# A nanobody against a Brevibacillus glutaredoxin domain-containing protein

Target sequence: MAQTVIIYTQKTCGPCQEEKMWLSQQNVAFEDRDIRENDAYFQEAIGLGASMTPVTLIEKDSGDRIVIHGFDKEQLKKRWIFPDPTLFSYTST

Starting nanobody (VHH) sequence: QLQLVESGGGLVQAGGSMRLSCAASRNIDFDMVGWHRQAPGKQRELVAKIDQGIPDYADSVKGRFTISRDNTKNTVYLQMNSLKVEDTAVYYCAALDGSTYRFYWGQGTQVTVSS

Predicted starting complex, target first:
Amino acid sequence: MAQTVIIYTQKTCGPCQEEKMWLSQQNVAFEDRDIRENDAYFQEAIGLGASMTPVTLIEKDSGDRIVIHGFDKEQLKKRWIFPDPTLFSYTST
Amino acid sequence: QLQLVESGGGLVQAGGSMRLSCAASRNIDFDMVGWHRQAPGKQRELVAKIDQGIPDYADSVKGRFTISRDNTKNTVYLQMNSLKVEDTAVYYCAALDGSTYRFYWGQGTQVTVSS
Repeated sequence: MAQTVIIYTQKTCGPCQEEKMWLSQQNVAFEDRDIRENDAYFQEAIGLGASMTPVTLIEKDSGDRIVIHGFDKEQLKKRWIFPDPTLFSYTST
Repeated sequence: QLQLVESGGGLVQAGGSMRLSCAASRNIDFDMVGWHRQAPGKQRELVAKIDQGIPDYADSVKGRFTISRDNTKNTVYLQMNSLKVEDTAVYYCAALDGSTYRFYWGQGTQVTVSS
């Protein structure tokens, strides 16, 4: 699972906080890049074609990149390989 | 769609002054506005911003440039004094809408500083 997940965010962005909480609940590691605190991150987001936050960049070891605009659970599920599901099957059926 | 329109660019001699304007097409409460520039063959860089009322400047322009905002006109200004040839670039206005988390750019205005 050699993938890098980067989220471009703003501190005042509610959907950004919702996405981070949701990814944490899925045990997905990510890097938070606040575009207000660092202009280099703002330029990165613009270079990805962003016009809003959040923007999620998934970068595979192969060099493939997936860019998701807004908090979109369905796209995140389709494009992201979650950790081994057996880590979450601890609870009985 | 919201538009930002820059104006005020042109040709100026080194040591001169110029004022750029950025007009928003409708009244929006932006919580961050700013100016960026891109010289030929270089990456776009921040020049000045107002973030929640607090101005901030790139080191290369401190003391020479002043950003200001007139909310009654939905306009952001960049006053550029003591201009240098190195200030030659396309200048872009940017704004972030705090309610939608959208950000916007203008089409840019050329500033050319001749020696």

The site on this glutaredoxin domain-containing protein combines loops and helices. The target's Arg36 meets residues from all three of the binder's variable loops, CDR1, CDR2 and CDR3. A largely nonpolar patch, including target Ile35, Phe42, Ile46 and Met52, meets CDR3 and part of the framework. CDR3 also lies against the target stretch from Gln10 to Pro15.

All structures and binding outcomes here are computed predictions, not measurements. Residues are numbered sequentially along each chain, without an antibody numbering scheme. Each candidate is built on, and compared with, the best design so far, called the working design.

## CDR3 along the target's Ser51 and Met52

Q: Does Arg102Gly hurt the nanobody's predicted binding?

A: Yes, it hurts predicted binding badly. In the starting design, Arg102 of CDR3 rests against target Met52, whereas the glycine candidate cannot be placed reliably on the target. Glycine removes the side chain and frees the backbone, so it may loosen a stretch whose neighbors on both sides make backbone hydrogen bonds to the target. The starting design remains the working design.

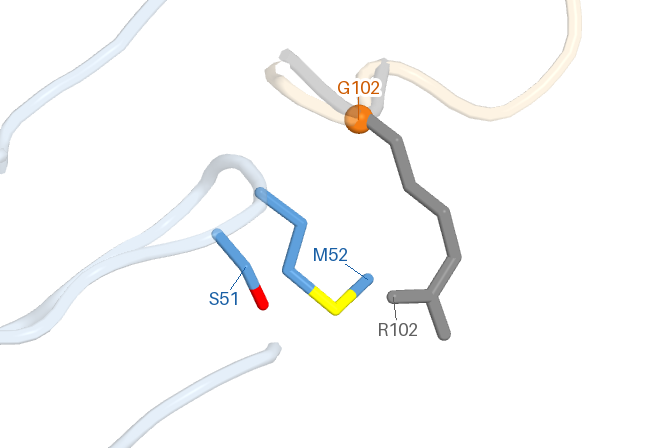
Arg102Gly is shown with the old side chain in gray, the new residue in orange, and target Ser51 and Met52 in blue. In every panel, a dashed line is a polar contact in that particular model; the text follows the consensus of the predictions, so the two can differ.

Q: Does Ser99Tyr + Phe103Pro give better predicted affinity than the working design has?

A: No, far poorer predicted affinity. In CDR3, Ser99 has no consistent target contact, but Phe103 nestles among target Ile35, Phe42, Ile46, Ala50, Ser51 and Met52, and its backbone hydrogen-bonds to that of Ser51. The candidate has no dependable bound structure. Proline lacks both the aromatic ring and a backbone NH, making it the likelier cause, although the pair does not isolate it.

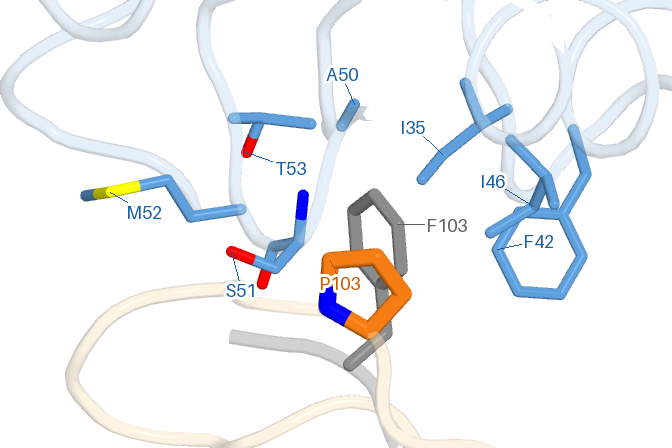
Phe103Pro is overlaid on the earlier design's pose, among target residues including Phe42, Ile46 and Ser51.

## Around the target's Arg36

Q: Would Lys49Thr + Asp51Ala hurt the binder's modelled grip on the target?

A: Yes, it is predicted to weaken binding greatly. Both CDR2 residues hold target Arg36: Lys49 hydrogen-bonds to its backbone, and Asp51 forms a salt bridge with its side chain. Threonine is probably too short for the first job, and alanine has no charge for the second. No convincing complex emerges, and either loss could be responsible.

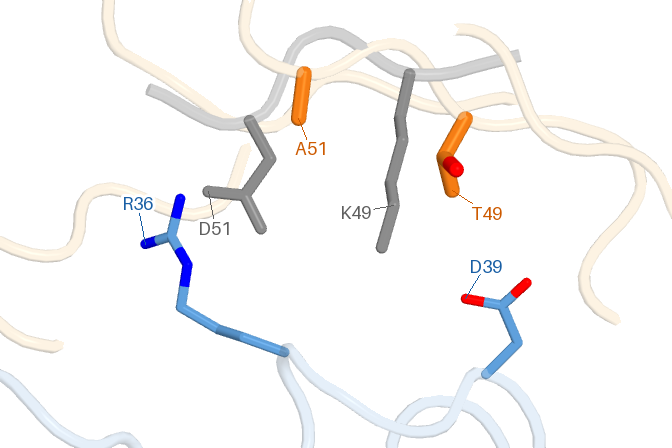
Lys49Thr + Asp51Ala is shown beside target Arg36 and Asp39.

Q: If the working design acquires Leu96Tyr, which way does predicted binding move?

A: Downward, most likely, and steeply. Leu96 in CDR3 lies against target Gln10 and Arg36, and with tyrosine there the binder's position becomes uncertain. The larger ring may fit poorly among the side chains that currently surround it.

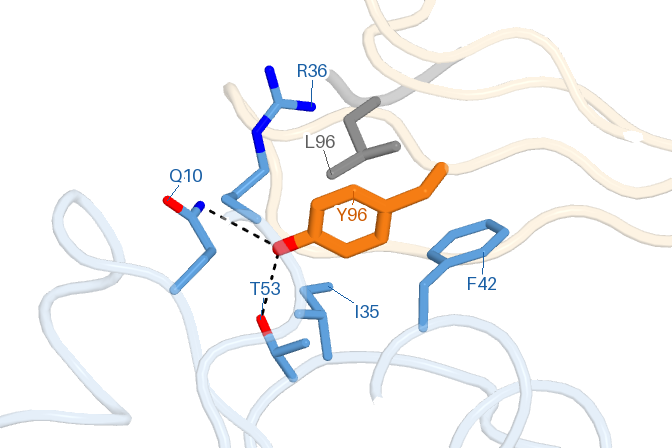
Leu96Tyr is shown with target Gln10, Ile35, Arg36, Phe42 and Thr53.

Q: Briefly, what does Met32Tyr + Leu96Tyr do to predicted binding?

A: It has essentially no effect. Tyr32 in CDR1 leans on target Arg36 as methionine does. The binder's Tyr96 keeps leucine's contacts with target Gln10 and Arg36 and adds a hydrogen bond to Gln10.

Only Met32Tyr separates this candidate from the previous one, so it is what makes Tyr96 tolerable. The two positions touch the same arginine and seem to influence each other's fit. A tie leaves the working design unchanged.

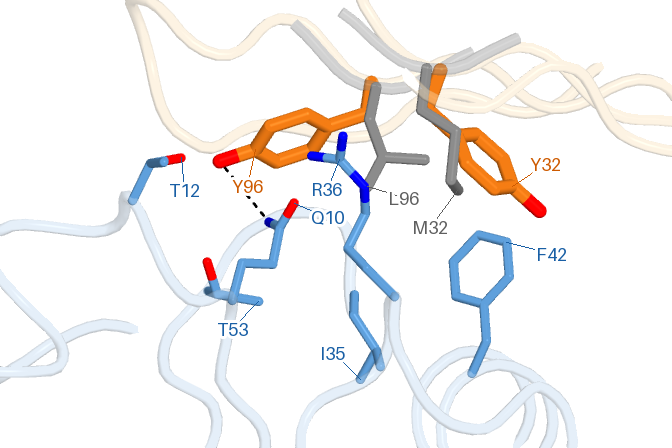
Met32Tyr + Leu96Tyr is shown with target residues including Gln10, Arg36 and Phe42.

## The aromatic residues of CDR3

Q: Is predicted binding increased, decreased or unchanged by Tyr101Gly + Phe103Pro?

A: Decreased, by a wide margin. The binder's Tyr101 covers target Cys13 and Pro15, while its backbone hydrogen-bonds to target Gln10 and Thr53. Its Phe103 fills the nonpolar patch and pairs with the backbone of target Ser51. Without the two rings, no reliable placement is found. Lost packing and a changed loop shape could both contribute.

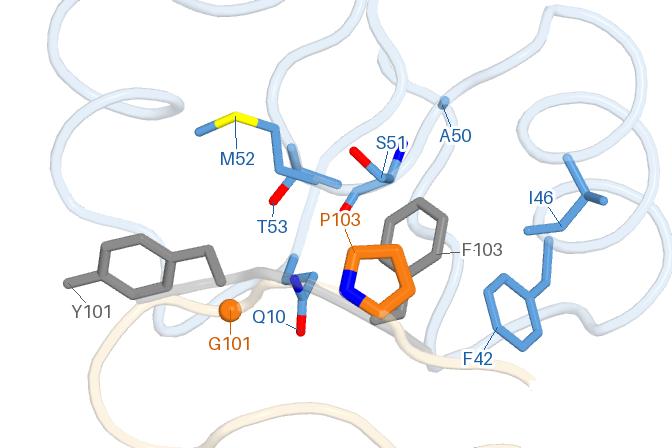
Tyr101Gly + Phe103Pro is overlaid on the earlier design's pose, near target residues including Gln10, Phe42, Ser51 and Thr53.

Q: Does Phe103Arg hurt predicted binding?

A: Yes, severely. This substitution alone is enough to leave the complex without a trustworthy arrangement. It puts a flexible, charged side chain where a flat ring sits among target Ile35, Phe42, Ile46 and Met52. Those nonpolar neighbors probably offer little compensation for taking a charge out of water.

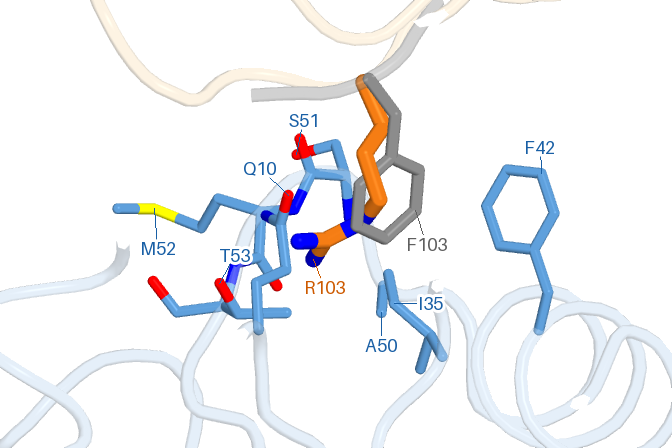
Phe103Arg is overlaid on the earlier design's pose, with target residues including Ile35, Phe42 and Met52.

Q: Does Asp31Gln + Phe103Tyr give better predicted affinity than the working design has?

A: No, much poorer predicted affinity. Glutamine cannot reproduce the salt bridge from Asp31 in CDR1 to target Arg36. Tyrosine keeps the ring at binder position 103 but brings a hydroxyl to the nonpolar patch, where it may lack a partner. The candidate has no well-defined binding mode, and the two effects cannot be separated.

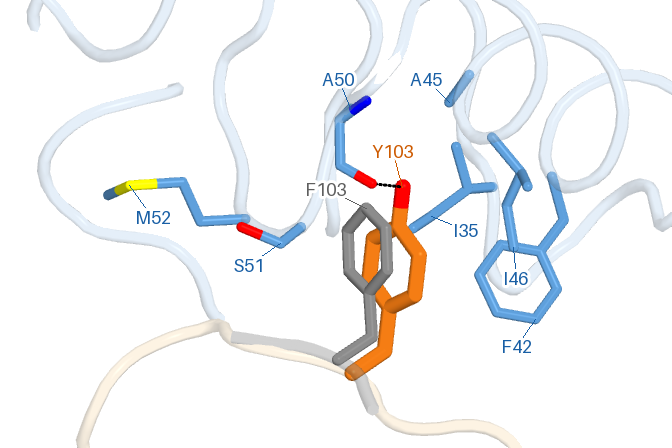
Phe103Tyr is shown among target residues including Ile35, Phe42, Ala45 and Ile46.

Q: Would Tyr101Trp hurt the binder's modelled grip on the target?

A: No, it is predicted to improve it. Tryptophan keeps the contacts with target Cys13 and Pro15 and the backbone pairing with Thr53, and also reaches target Thr12. Its broader ring plausibly covers this surface better. The gain comes despite the loss of hydrogen bonds from this position's backbone to target Gln10 and from framework His36 to target Gln43. Tyr101Trp enters the working design.

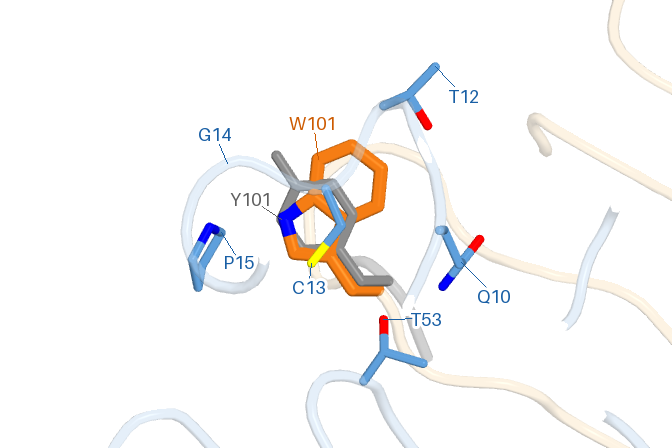
Tyr101Trp is shown against target residues including Thr12, Cys13, Pro15 and Thr53.

Q: If the working design acquires Met32Tyr + Trp101Tyr, which way does predicted binding move?

A: Probably nowhere; it stays about level. The binder's Tyr32 touches target Phe42 as well as Arg36, and its Tyr101 regains the backbone hydrogen bond to target Gln10. Elsewhere, binder His36 switches its hydrogen bond from target Asp39 to Gln43. Binder Leu46 and Lys49 lose hydrogen bonds, while Ala94 and Leu96 gain packing.

This candidate amounts to the starting design plus Met32Tyr, so the tie suggests that a ring at position 32 helps about as much as Trp101 does. The working design keeps Met32 and Trp101.

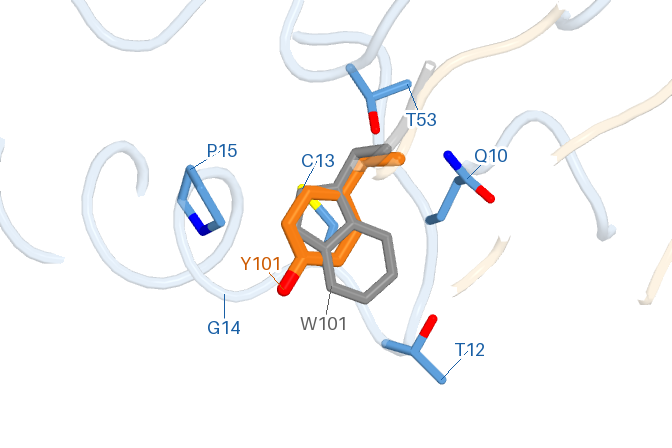
Trp101Tyr is shown with target residues including Gln10, Thr12, Cys13 and Pro15.

Q: In short, what does Phe103Ser do to predicted binding?

A: It impairs it drastically. Serine could in principle keep the backbone hydrogen bond to target Ser51, yet the binder finds no settled position. A small polar side chain cannot span target Ile35, Phe42, Ile46 and Met52 as phenylalanine does, which suggests that the ring's packing is central to this interface.

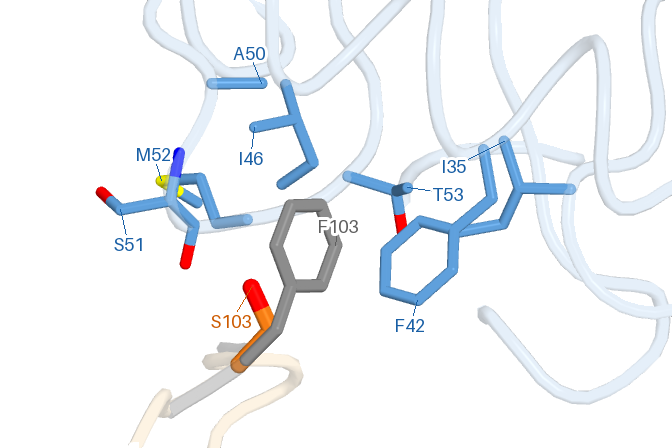
Phe103Ser is overlaid on the earlier design's pose, facing target residues including Ile35, Phe42, Ile46 and Met52.

## Where the three binder loops meet the target

Q: Is predicted binding increased, decreased or unchanged by Asp31Asn + Arg102His?

A: Decreased. In the working design, Asp31 makes a salt bridge with target Arg36 and a hydrogen bond to target Thr12. Neutral Asn31 offers only a hydrogen bond to Arg36. The binder's His102 rests on target Met52 as arginine does. The contacts therefore point toward position 31, though histidine may share the cost.

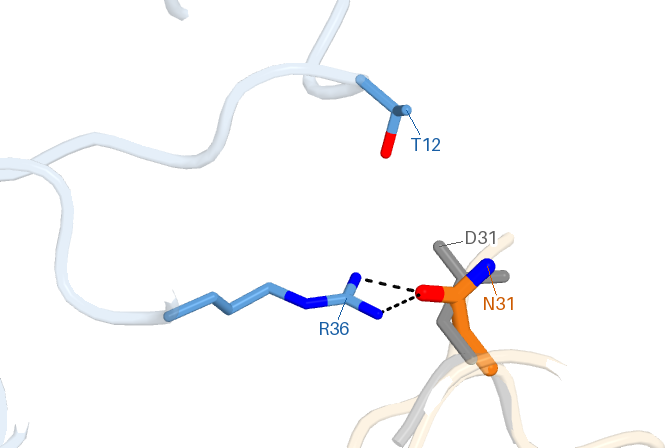
Asp31Asn is shown beside target Thr12 and Arg36.

Q: Does Leu96His + Trp101Leu hurt predicted binding?

A: Yes, it does. The binder's His96 gains hydrogen bonds to target Gln10 and Arg36 but gives up leucine's packing against Arg36 and Phe42. Its Leu101 touches only target Cys13, losing Thr12, Pro15 and the backbone pairing with Thr53. Framework His36 also loses its hydrogen bond to target Asp39. The new polar contacts apparently do not repay these combined losses.

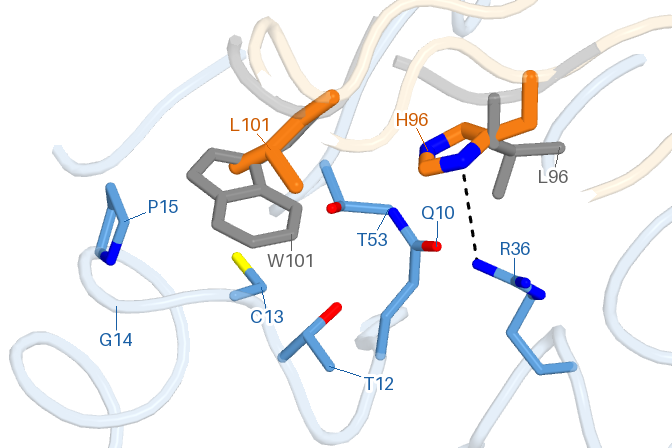
Leu96His + Trp101Leu is shown with target residues including Gln10, Cys13, Pro15 and Arg36.

Q: Does Asp51His + Trp101Tyr give better predicted affinity than the working design has?

A: No, far poorer predicted affinity, with no credible bound arrangement. Restoring Tyr101 makes this the starting design plus Asp51His, and the starting design does form a modelled complex, so the histidine is implicated. Bulkier than aspartate and lacking its negative charge, it cannot maintain the salt bridge from CDR2 to target Arg36.

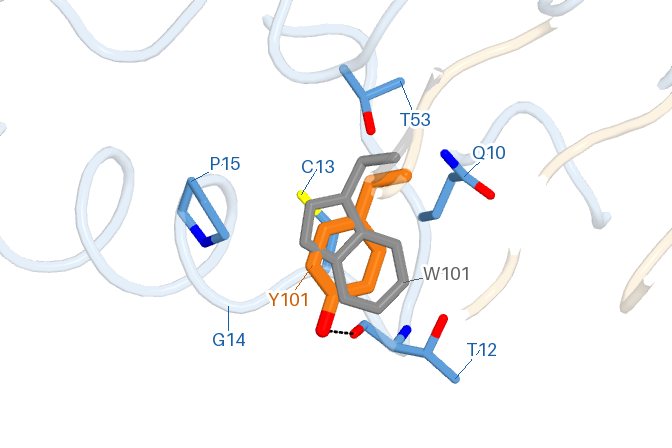
Trp101Tyr is shown near target residues including Gln10, Cys13, Pro15 and Thr53.

Q: Would Met32Trp + Gly98Ala hurt the binder's modelled grip on the target?

A: No, it is expected to improve it. Where the binder's Met32 touches only target Arg36, Trp32 also reaches target Phe42. A broad aromatic ring suits both an arginine's flat, charged end and another ring. Position 98 in CDR3 makes no lasting contact before or after, although alanine might stiffen the loop. Neither substitution is tested alone, and both join the working design.

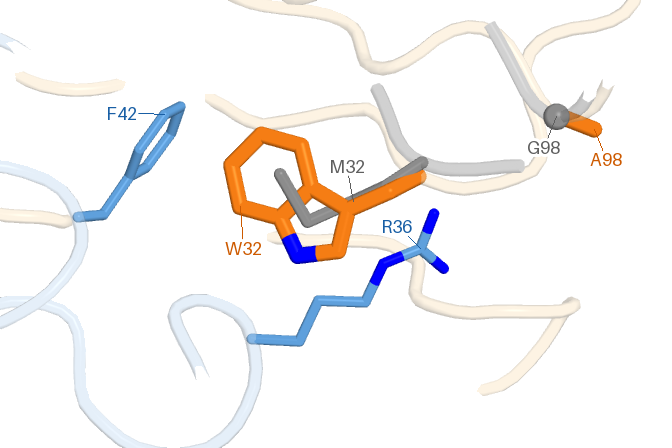
Met32Trp + Gly98Ala is shown with target Arg36 and Phe42.

Q: If this working design acquires Trp101Tyr, which way does predicted binding move?

A: Probably nowhere. Here either ring covers target Cys13 and Pro15, and either residue makes backbone hydrogen bonds to target Gln10 and Thr53. Tryptophan's earlier advantage thus seems to depend on the rest of the binder, and it is not evident alongside Trp32 and Ala98. The working design retains Trp101.

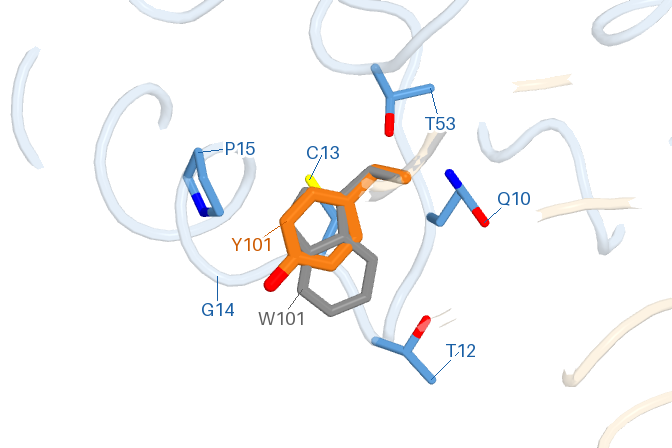
Trp101Tyr is shown against target Gln10, Thr12, Cys13, Gly14, Pro15 and Thr53.

Q: Briefly, what does Trp32Asp + Phe103Asp do to predicted binding?

A: It impairs it heavily. Both binder rings touch target Phe42, with Trp32 also against target Arg36 and Phe103 spread across the nonpolar patch. With two aspartates, the binder cannot be positioned with any assurance. Asp32 might attract the arginine, but that presumably falls well short of offsetting the lost packing and a charge in the patch.

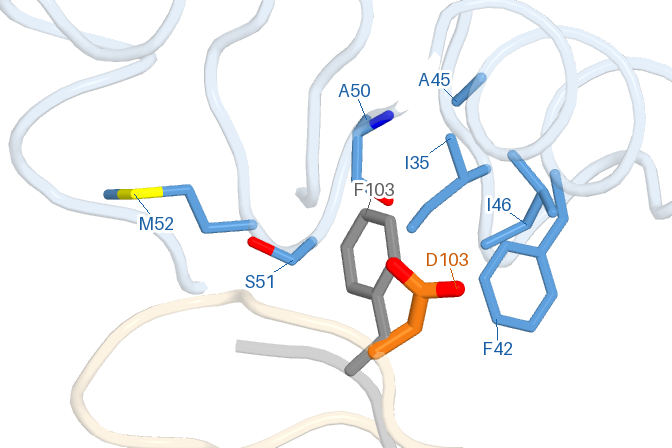
Phe103Asp is overlaid on the earlier design's pose, among target residues including Ile35, Phe42, Ile46 and Met52.

Q: Is predicted binding increased, decreased or unchanged by Gln52Leu + Arg102Val?

A: Increased. In CDR2, Gln52 only grazes target Thr12 and Arg36, and Leu52 just brushes Arg36. In CDR3, Val102 trades arginine's packing against target Met52 for light contact with target Ser51 and Met52, while Leu96 loses touch with target Phe42.

These contacts do not explain the gain. Valine's preference for an extended backbone might steady CDR3, but neither substitution is isolated. Both are carried into the working design.

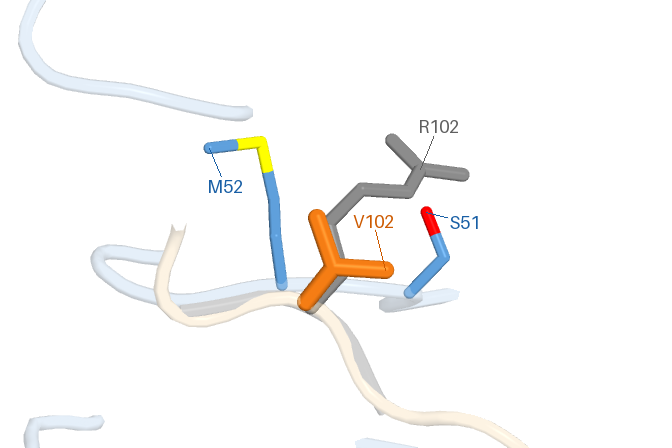
Arg102Val is shown beside target Ser51 and Met52.

Q: Does Trp32Arg + Leu52Tyr hurt predicted binding?

A: Yes, greatly, and no reliable complex remains. Arginine replaces the CDR1 ring lying against target Arg36 and Phe42, and its positive charge may repel Arg36. Tyrosine adds bulk in CDR2, where leucine only skims that same arginine. Either could disturb the site, and neither is kept.

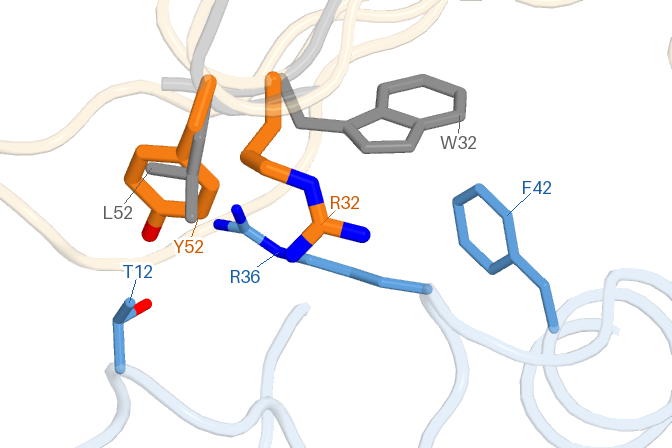
Trp32Arg + Leu52Tyr is overlaid on the earlier design's pose, with target Thr12, Arg36 and Phe42.

## The whole interface

The best design carries Met32Trp + Gln52Leu + Gly98Ala + Tyr101Trp + Arg102Val. It is predicted to bind far better than the starting design, and its interface is modelled with moderate confidence.

Its sequence: QLQLVESGGGLVQAGGSMRLSCAASRNIDFDWVGWHRQAPGKQRELVAKIDLGIPDYADSVKGRFTISRDNTKNTVYLQMNSLKVEDTAVYYCAALDASTWVFYWGQGTQVTVSS

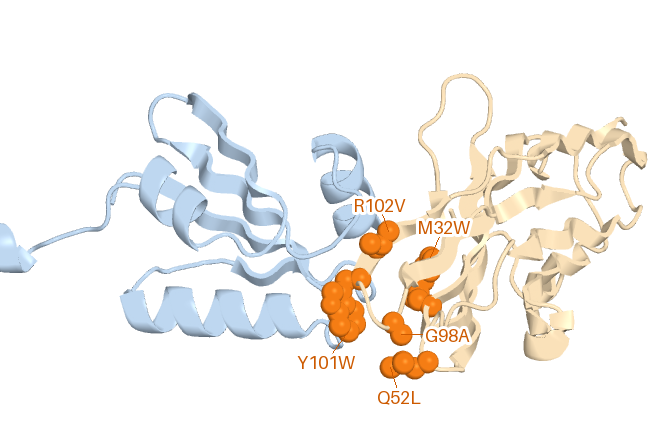
The whole final complex is shown with the target in pale blue, the binder in pale orange, and side chains that differ from the start as orange spheres.

The predictions favor phenylalanine at binder position 103, seated among target Ile35, Phe42 and Met52 and paired with the backbone of Ser51. Arginine and serine each fare very poorly there, as do the double substitutions containing proline, aspartate or tyrosine. Binder position 101 favors tryptophan or tyrosine over target Cys13 and Pro15. Between these rings, arginine or valine serves at position 102, while glycine is best avoided. Framework His36, Leu46 and Trp105 add contacts along the target helix from Asp39 to Ile46, but no candidate varies them.

Around target Arg36, the predictions favor keeping the binder's negative charges at Asp31 and Asp51, along with the hydrogen bond from Lys49. They lean toward an aromatic ring at position 32 that also reaches target Phe42, and toward leucine at 96, where tyrosine is tolerated with Tyr32 but not with Met32. Binder Leu52 and Ala98 belong to favorable pairs, though their own contributions are unknown. The changes to avoid are those that strip the target's arginine of its acidic partners, put polar or charged groups into the nonpolar patch, or are likely to unsettle the backbone pairing of CDR3.